The surface that this minibinder covers is a patch of β-strands and adjoining loops on the bacterial UPF0235 protein ENN66_02100, where small nonpolar side chains lie among polar and charged ones. All structures described here, and every judgement that a change strengthens, weakens or preserves binding, are computed rather than measured.

The target sequence is MSRLWFQENKDGVVFRVHVQPRSSRNRLLGRHGEALKISLTAPPVEGAANRLCREFVAELLGLSKSQVEVVAGLKSRLKTIQVETLSGAELLRRCEIAESLNGCTLMAEAPRRPKAGGNDN

The 64-residue binder starts as QEEKEEEEERERKLMEMFLRIFVKLAKENPEKKDEIFEFLIANAKHSPFAYELYRRFRKEMRKQ

In silico complex, binder last:
Amino acid sequence: MSRLWFQENKDGVVFRVHVQPRSSRNRLLGRHGEALKISLTAPPVEGAANRLCREFVAELLGLSKSQVEVVAGLKSRLKTIQVETLSGAELLRRCEIAESLNGCTLMAEAPRRPKAGGNDN
Amino acid sequence: QEEKEEEEERERKLMEMFLRIFVKLAKENPEKKDEIFEFLIANAKHSPFAYELYRRFRKEMRKQ
Repeated sequence: MSRLWFQENKDGVVFRVHVQPRSSRNRLLGRHGEALKISLTAPPVEGAANRLCREFVAELLGLSKSQVEVVAGLKSRLKTIQVETLSGAELLRRCEIAESLNGCTLMAEAPRRPKAGGNDN
Repeated sequence: QEEKEEEEERERKLMEMFLRIFVKLAKENPEKKDEIFEFLIANAKHSPFAYELYRRFRKEMRKQ
């Protein structure tokens, strides 16, 4: 499984999203290489797809829309996203939570070893 | 002290020059905009100059 690429900067974190356009609904689909994979209902035209991408990513990660910006890939399926006021570790945690809530198979379980205390989740 | 001020002014002028060039290229060609962003993102990790240029370039591109 590919790890999510991200890069921290002073404003927060940059990562990538691969968009499948013209879908019946907006969905988190898992991973596409080092990017999150999502579907969007919008056609692949820059204005609509980019606005929906920003809004859906914010919803997925529990962020306000003002924290999320599509900075590159405005006419491409592979979009580069700047997230404000978020660390890379927190980005990973939120992505894992979102993938778990959406039943993505790329989040294979990491079984907990109950030997020491039975911490089973 | 004068050397520090001269160096800061030179860096500021370089920043303004690169910003103008990148903004012009990006307005003329959307593929150049993405290339510039990816270049600046890749360099921002270890270059404060590249990071500040990335930040200013983002601001200029939002006006579109």

The binder's second helix lies against target V14, V71 and A72, while its third reaches the target's N9–D11 loop and the acidic E69 and E84. Each mutant is made from, and compared with, the best design so far, called the template.

The predicted effect of I41Q/Y54H is much weaker binding. In the template, binder I41 on the second helix rests against target V14, and binder Y54 on the third hydrogen-bonds to target Q82. The mutant cannot be placed reliably, perhaps because glutamine suits a valine neighbour poorly or histidine lacks tyrosine's reach.

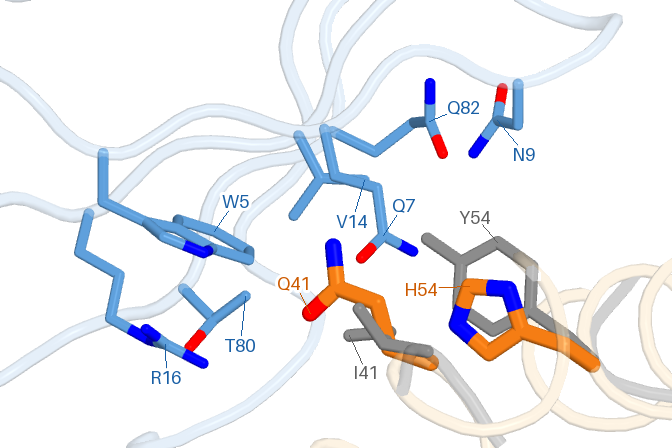
I41Q/Y54H is laid onto the template's pose, with old side chains gray, new ones orange and target residues, including V14 and Q82, blue. Dashes in these pictures mark polar contacts in a single prediction; the discussion ignores those that don't recur across predictions.

F37Y/E38R amounts to a large predicted setback. Binder F37 covers target V71 and A72, while its neighbour E38 forms a salt bridge with target R16 and a hydrogen bond with target T80. No dependable complex emerges, plausibly because arginine faces a like charge and tyrosine brings a hydroxyl to a nonpolar patch.

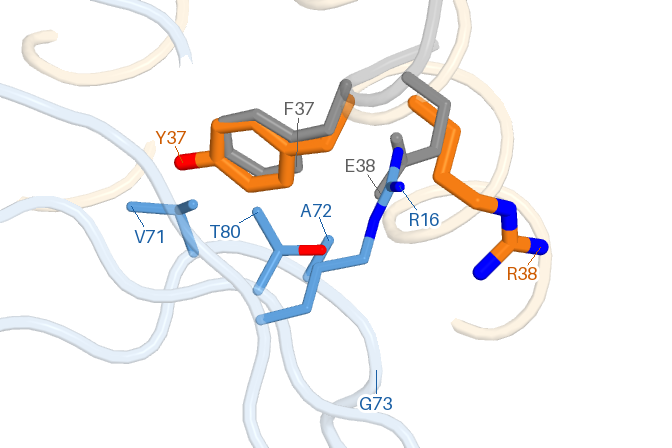
F37Y/E38R is shown with target R16, V71, A72 and T80.

Checked in silico, D34I/R55Y looks like a severe downgrade. Binder D34 sits against target A72 and hydrogen-bonds to the backbone of target G73, whereas binder R55 only grazes target D11. Isoleucine's side chain cannot make that bond, which may be why the mutant's position is uncertain.

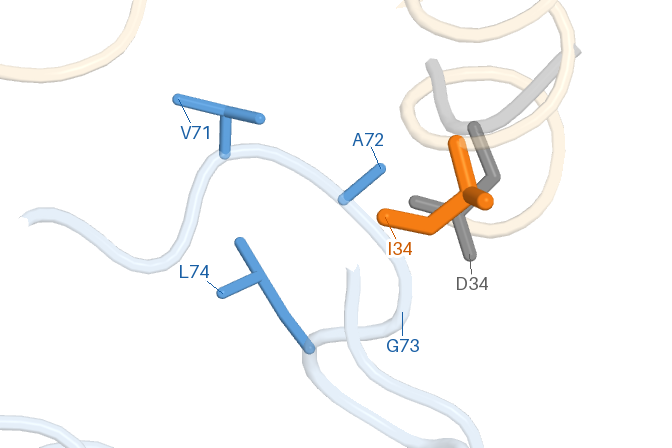
D34I is laid onto the template's pose beside target A72 and G73.

Against the template, F37L/I41K is predicted to bind more weakly. Both positions normally cover nonpolar target residues: V71 and A72 for the first, V14 for the second. The mutant has no well-defined placement, and the cost of burying lysine's charge is one possible cause.

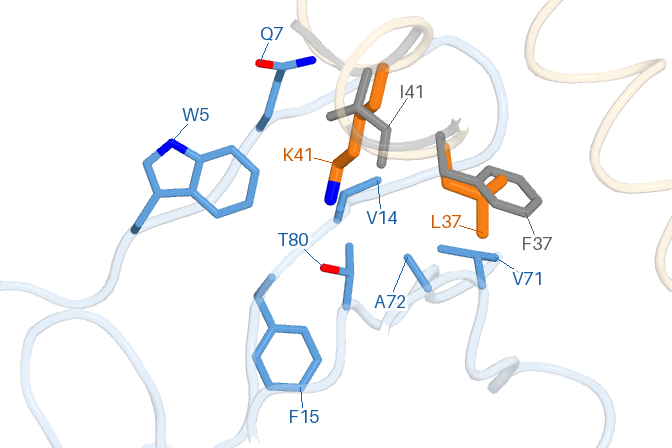
F37L/I41K is overlaid on the template's pose near target V14, V71 and A72.

Carrying R58Q, the binder is expected to hold far less tightly. From the third helix, R58 forms salt bridges with target D11, E69 and E84 and lies against V71 and Q82. This replacement alone leaves no credible complex, suggesting that a shorter, neutral side chain cannot serve the acidic cluster.

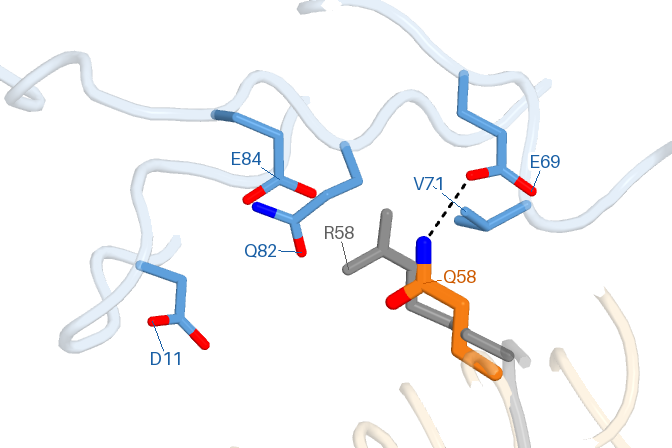
R58Q is shown among target D11, E69 and E84.

With E38W/Y54G, modelled binding deteriorates sharply. Tryptophan cannot reproduce glutamate's pairing with target R16, and glycine has no side chain to offer target Q82. Either loss could explain why the mutant finds no settled position.

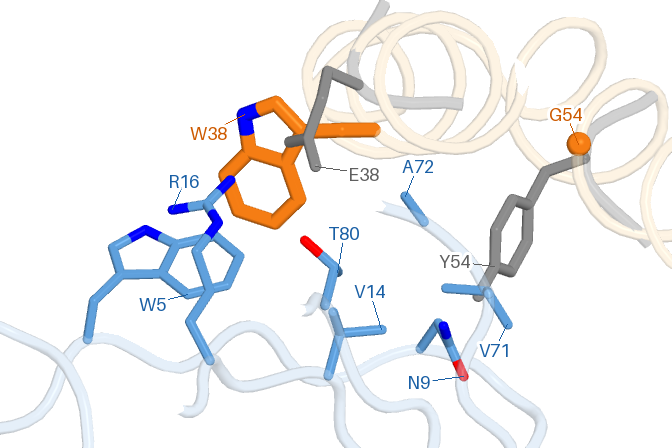
E38W/Y54G is laid onto the template's pose near target V14, R16 and T80.

The predicted effect of D34G is weaker binding. Glycine removes the side chain that meets target A72 and the G73 backbone, and the docking becomes uncertain. Aspartate thus appears useful in itself, although glycine may also loosen the helix.

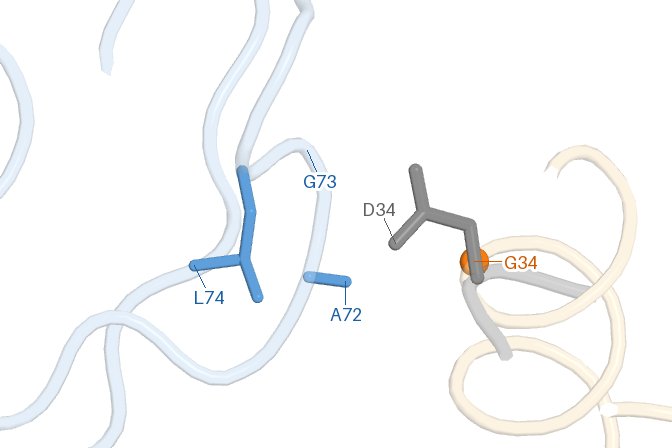
D34G is shown beside target A72, G73 and L74.

For R58I, the computed result is a large setback. Isoleucine is nonpolar and cannot replace arginine's salt bridges to target D11, E69 and E84. As with glutamine, no reliable arrangement is found, which points to a need for positive charge, length or both.

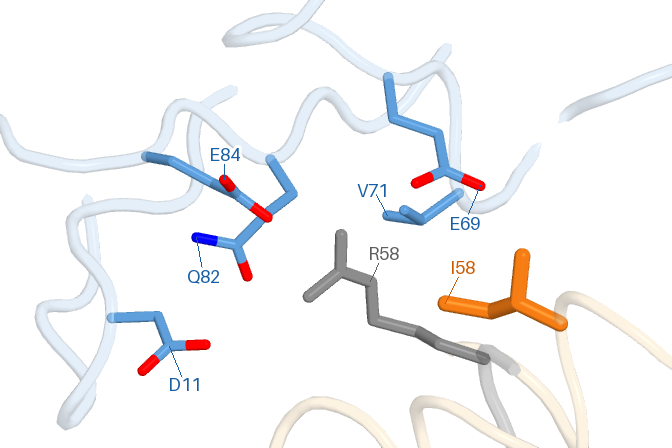
R58I is shown with target D11, E69, V71 and E84.

In silico, D34S/Y51L looks like a downgrade. Binder Y51, on the third helix, lies along target N9 and K10 and hydrogen-bonds to D11. Leucine may cover that loop less well, and serine may fall short of target G73, but the mutant's placement is too doubtful to tell.

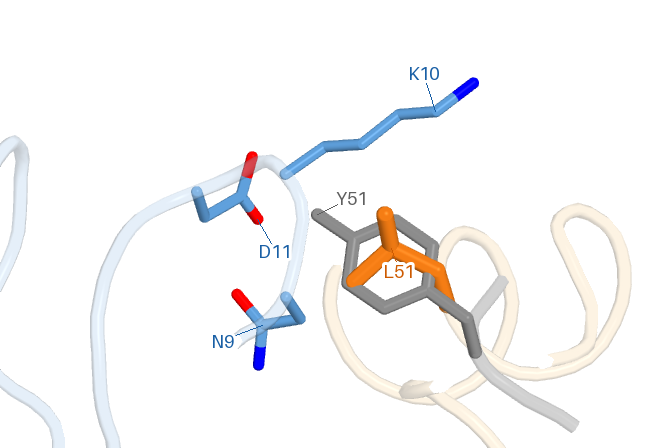
Y51L is shown against target N9, K10 and D11.

Compared with the template, P30D/Y51F is predicted to bind more tightly. On the second helix, binder P30 only skims target K75, whereas D30 rests against it and forms a salt bridge. Binder F51 gives up the hydrogen bond but contacts target N9, K10 and D11, so the hydroxyl seems dispensable here. Elsewhere, binder R55 gains a salt bridge with target D11, and binder K45 meets target Q7. The contributions cannot be separated, and both replacements enter the template.

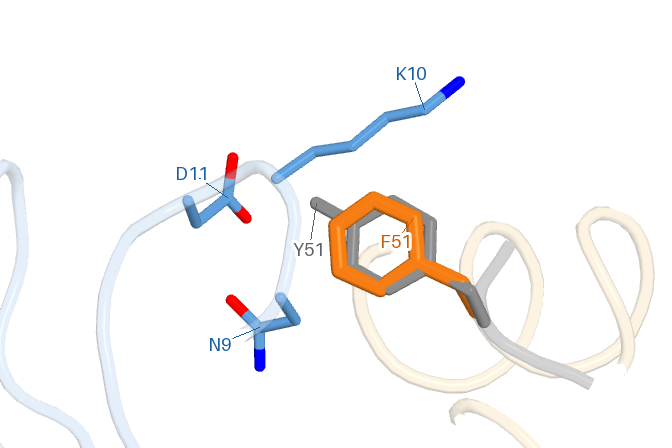
Y51F is shown against target N9, K10 and D11.

Carrying K45S/Y54I, the design is expected to bind far more weakly. Serine shortens the binder loop residue that contacts target Q7, and isoleucine removes the hydrogen-bonding group facing target Q82. No trustworthy complex remains to show which matters more.

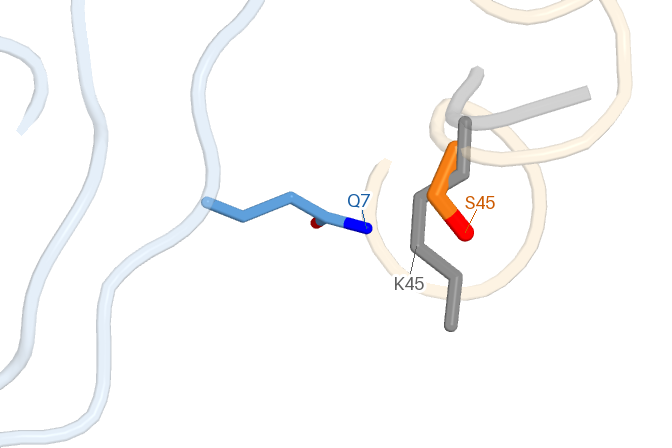
K45S is shown beside target Q7.

With K33R, modelled binding improves. Binder K33, on the second helix, makes only glancing contact with target L74 in the current template. Arginine settles against L74 and hydrogen-bonds to the backbone of target V71, probably helped by its longer reach and broad guanidinium group. The replacement is carried forward.

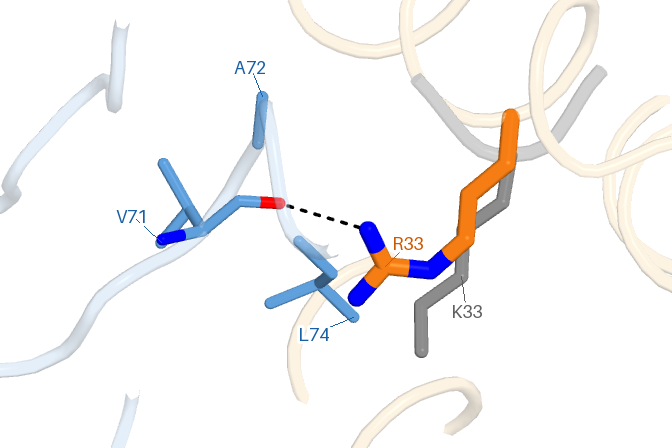
K33R is shown with target V71, A72 and L74.

The computed effect of F51N/Y54F is much weaker binding. Binder N51 merely brushes target N9 and K10, where phenylalanine covers the loop. Binder F54 contacts target V14 and lacks tyrosine's hydrogen bond to target Q82. The ring at 51, the hydroxyl at 54 or both therefore seem to matter.

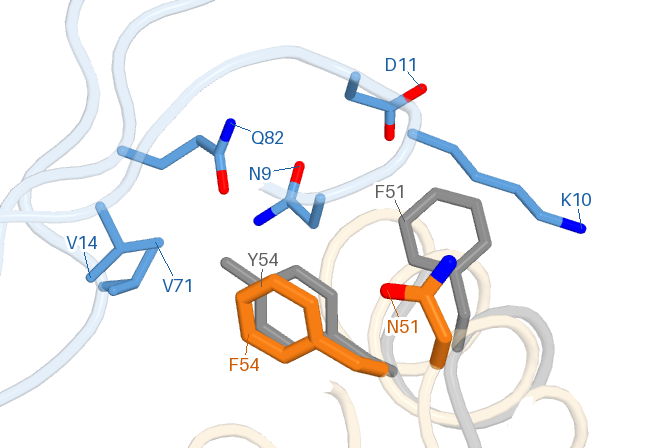
F51N/Y54F is shown with target N9, K10, V14 and Q82.

Y54S/R58E is a major predicted setback. Serine is probably too short to reach target Q82, and glutamate brings negative charge to target D11, E69 and E84, arginine's former partners. The absence of a convincing complex is consistent with repulsion there.

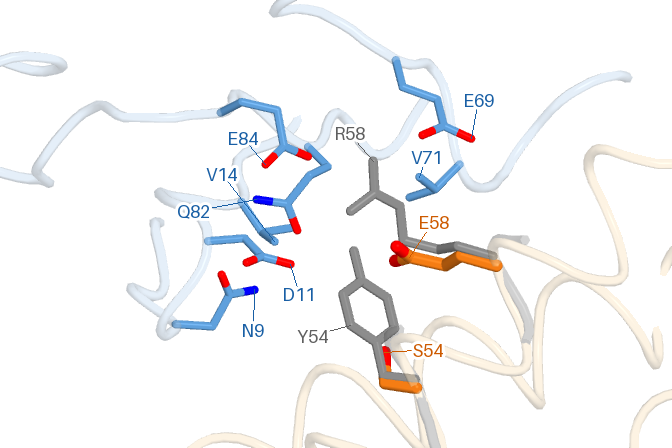
Y54S/R58E is overlaid on the template's pose near target D11, E69, Q82 and E84.

Assessed computationally, F37M/K45S looks like an upgrade. Binder F37 by now contacts only target V71, whereas M37 meets both V71 and A72, perhaps because a flexible side chain fits them better. Binder position 45 stays marginal, with lysine grazing target Q7 and serine Q7 and E8. Binder R33 loses its contact with target L74, and binder I41 its backbone hydrogen bond to target Q7, so the contacts explain the gain only partly. Both replacements join the template.

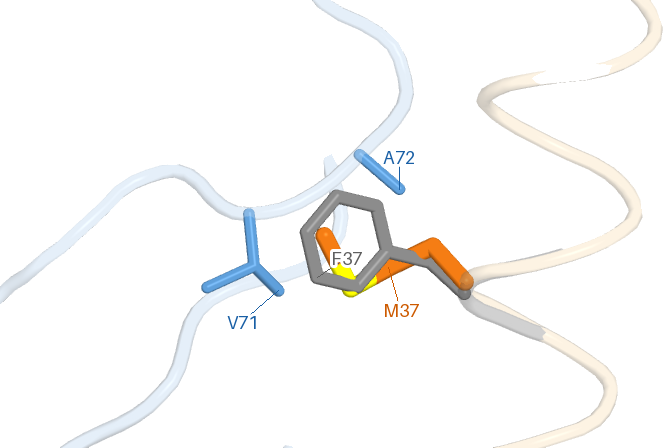
F37M is shown against target V71 and A72.

Relative to this template, E38R/R62A is predicted to bind far more weakly. The salt bridges from binder E38 to target R16 and from binder R62, on the third helix, to target E69 are no longer possible. The placement is unresolved, as in the earlier mutant containing E38R, and repulsion from R16 may again contribute.

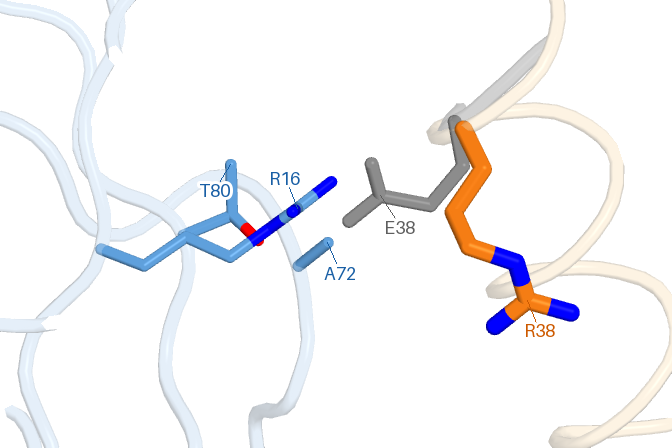
E38R is laid onto the template's pose near target R16 and T80.

Carrying E35G/P48D, the design is expected to bind about as well as the template. Binder position 35 has no lasting target contact either way. On the third helix, D48 turns proline's faint contact with target K10 into a salt bridge, and binder R33 regains target L74. These added contacts do not account for the neutral result, and neither replacement is kept.

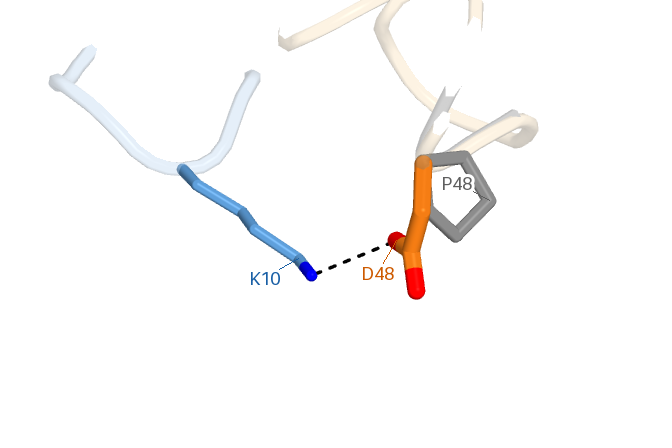
P48D is shown beside target K10.

With M37F/Y54Q, modelled binding falls steeply. Phenylalanine returns in place of the methionine covering target V71 and A72, and glutamine replaces a tyrosine that both leans on and hydrogen-bonds to target Q82. The mutant cannot be positioned with confidence. Since earlier templates accommodate F37, Y54Q is the likelier cause.

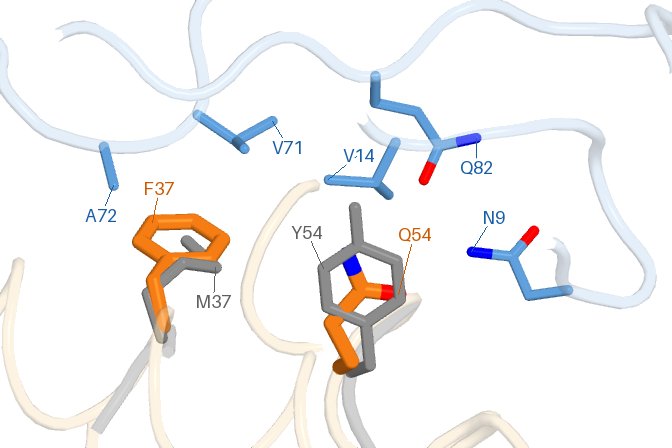
M37F/Y54Q is shown with target V71, A72 and Q82.

The predicted effect of E6G/A50D is that binding stays about the same. Neither binder position, on the first and third helices respectively, holds a consistent target contact before or after. Binder I41 recovers its backbone hydrogen bond to target Q7 without evident benefit, and the template is unchanged.

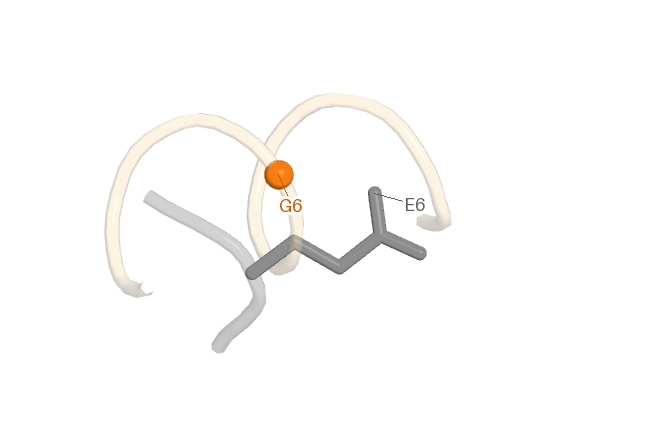
E6G is shown with no target residue near enough to draw.

The best design overall carries P30D/K33R/F37M/K45S/Y51F. Its interface is modelled with confidence, and it is predicted to bind far better than the starting design.

Its sequence is QEEKEEEEERERKLMEMFLRIFVKLAKENDEKRDEIMEFLIANASHSPFAFELYRRFRKEMRKQ

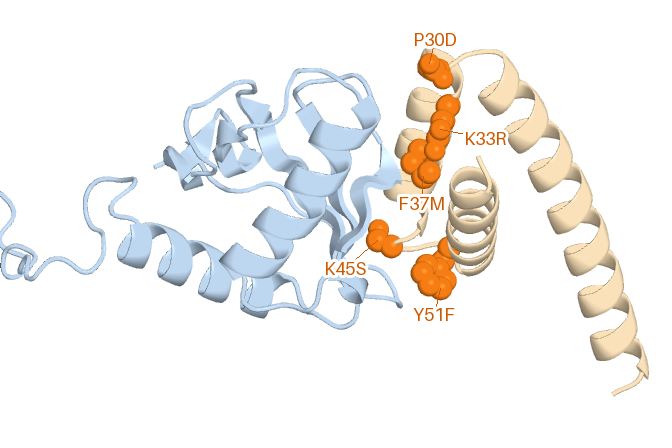
The final complex is shown with the target pale blue, the binder pale orange and the side chains that differ from the start as orange spheres.

The predictions favor a binder that covers the target's nonpolar strand residues and matches the charges around them. On the second helix, this means methionine at 37 over target V71 and A72, isoleucine at 41 over target V14, and acidic residues at 30 and 38 facing target K75 and R16. Aspartate at 34 and arginine at 33, each able to hydrogen-bond to the target backbone, are supported by single replacements. On the third helix, the clearest preference is for arginine at 58 against target E69 and E84, accompanied by binder R55 and R62 pairing with target D11 and E69. An aromatic ring at 51 suits the target's N9–D11 loop, and tyrosine at 54 suits target Q82. Every mutant lacking that tyrosine fares far worse, though each also carries a second replacement.

The predictions disfavor setting like charges against target R16 or the acidic cluster, placing polar side chains over target V14, and shortening the side chain at binder position 34 or 58. They also suggest that an extra salt bridge, such as the one to target K10, need not make a better design.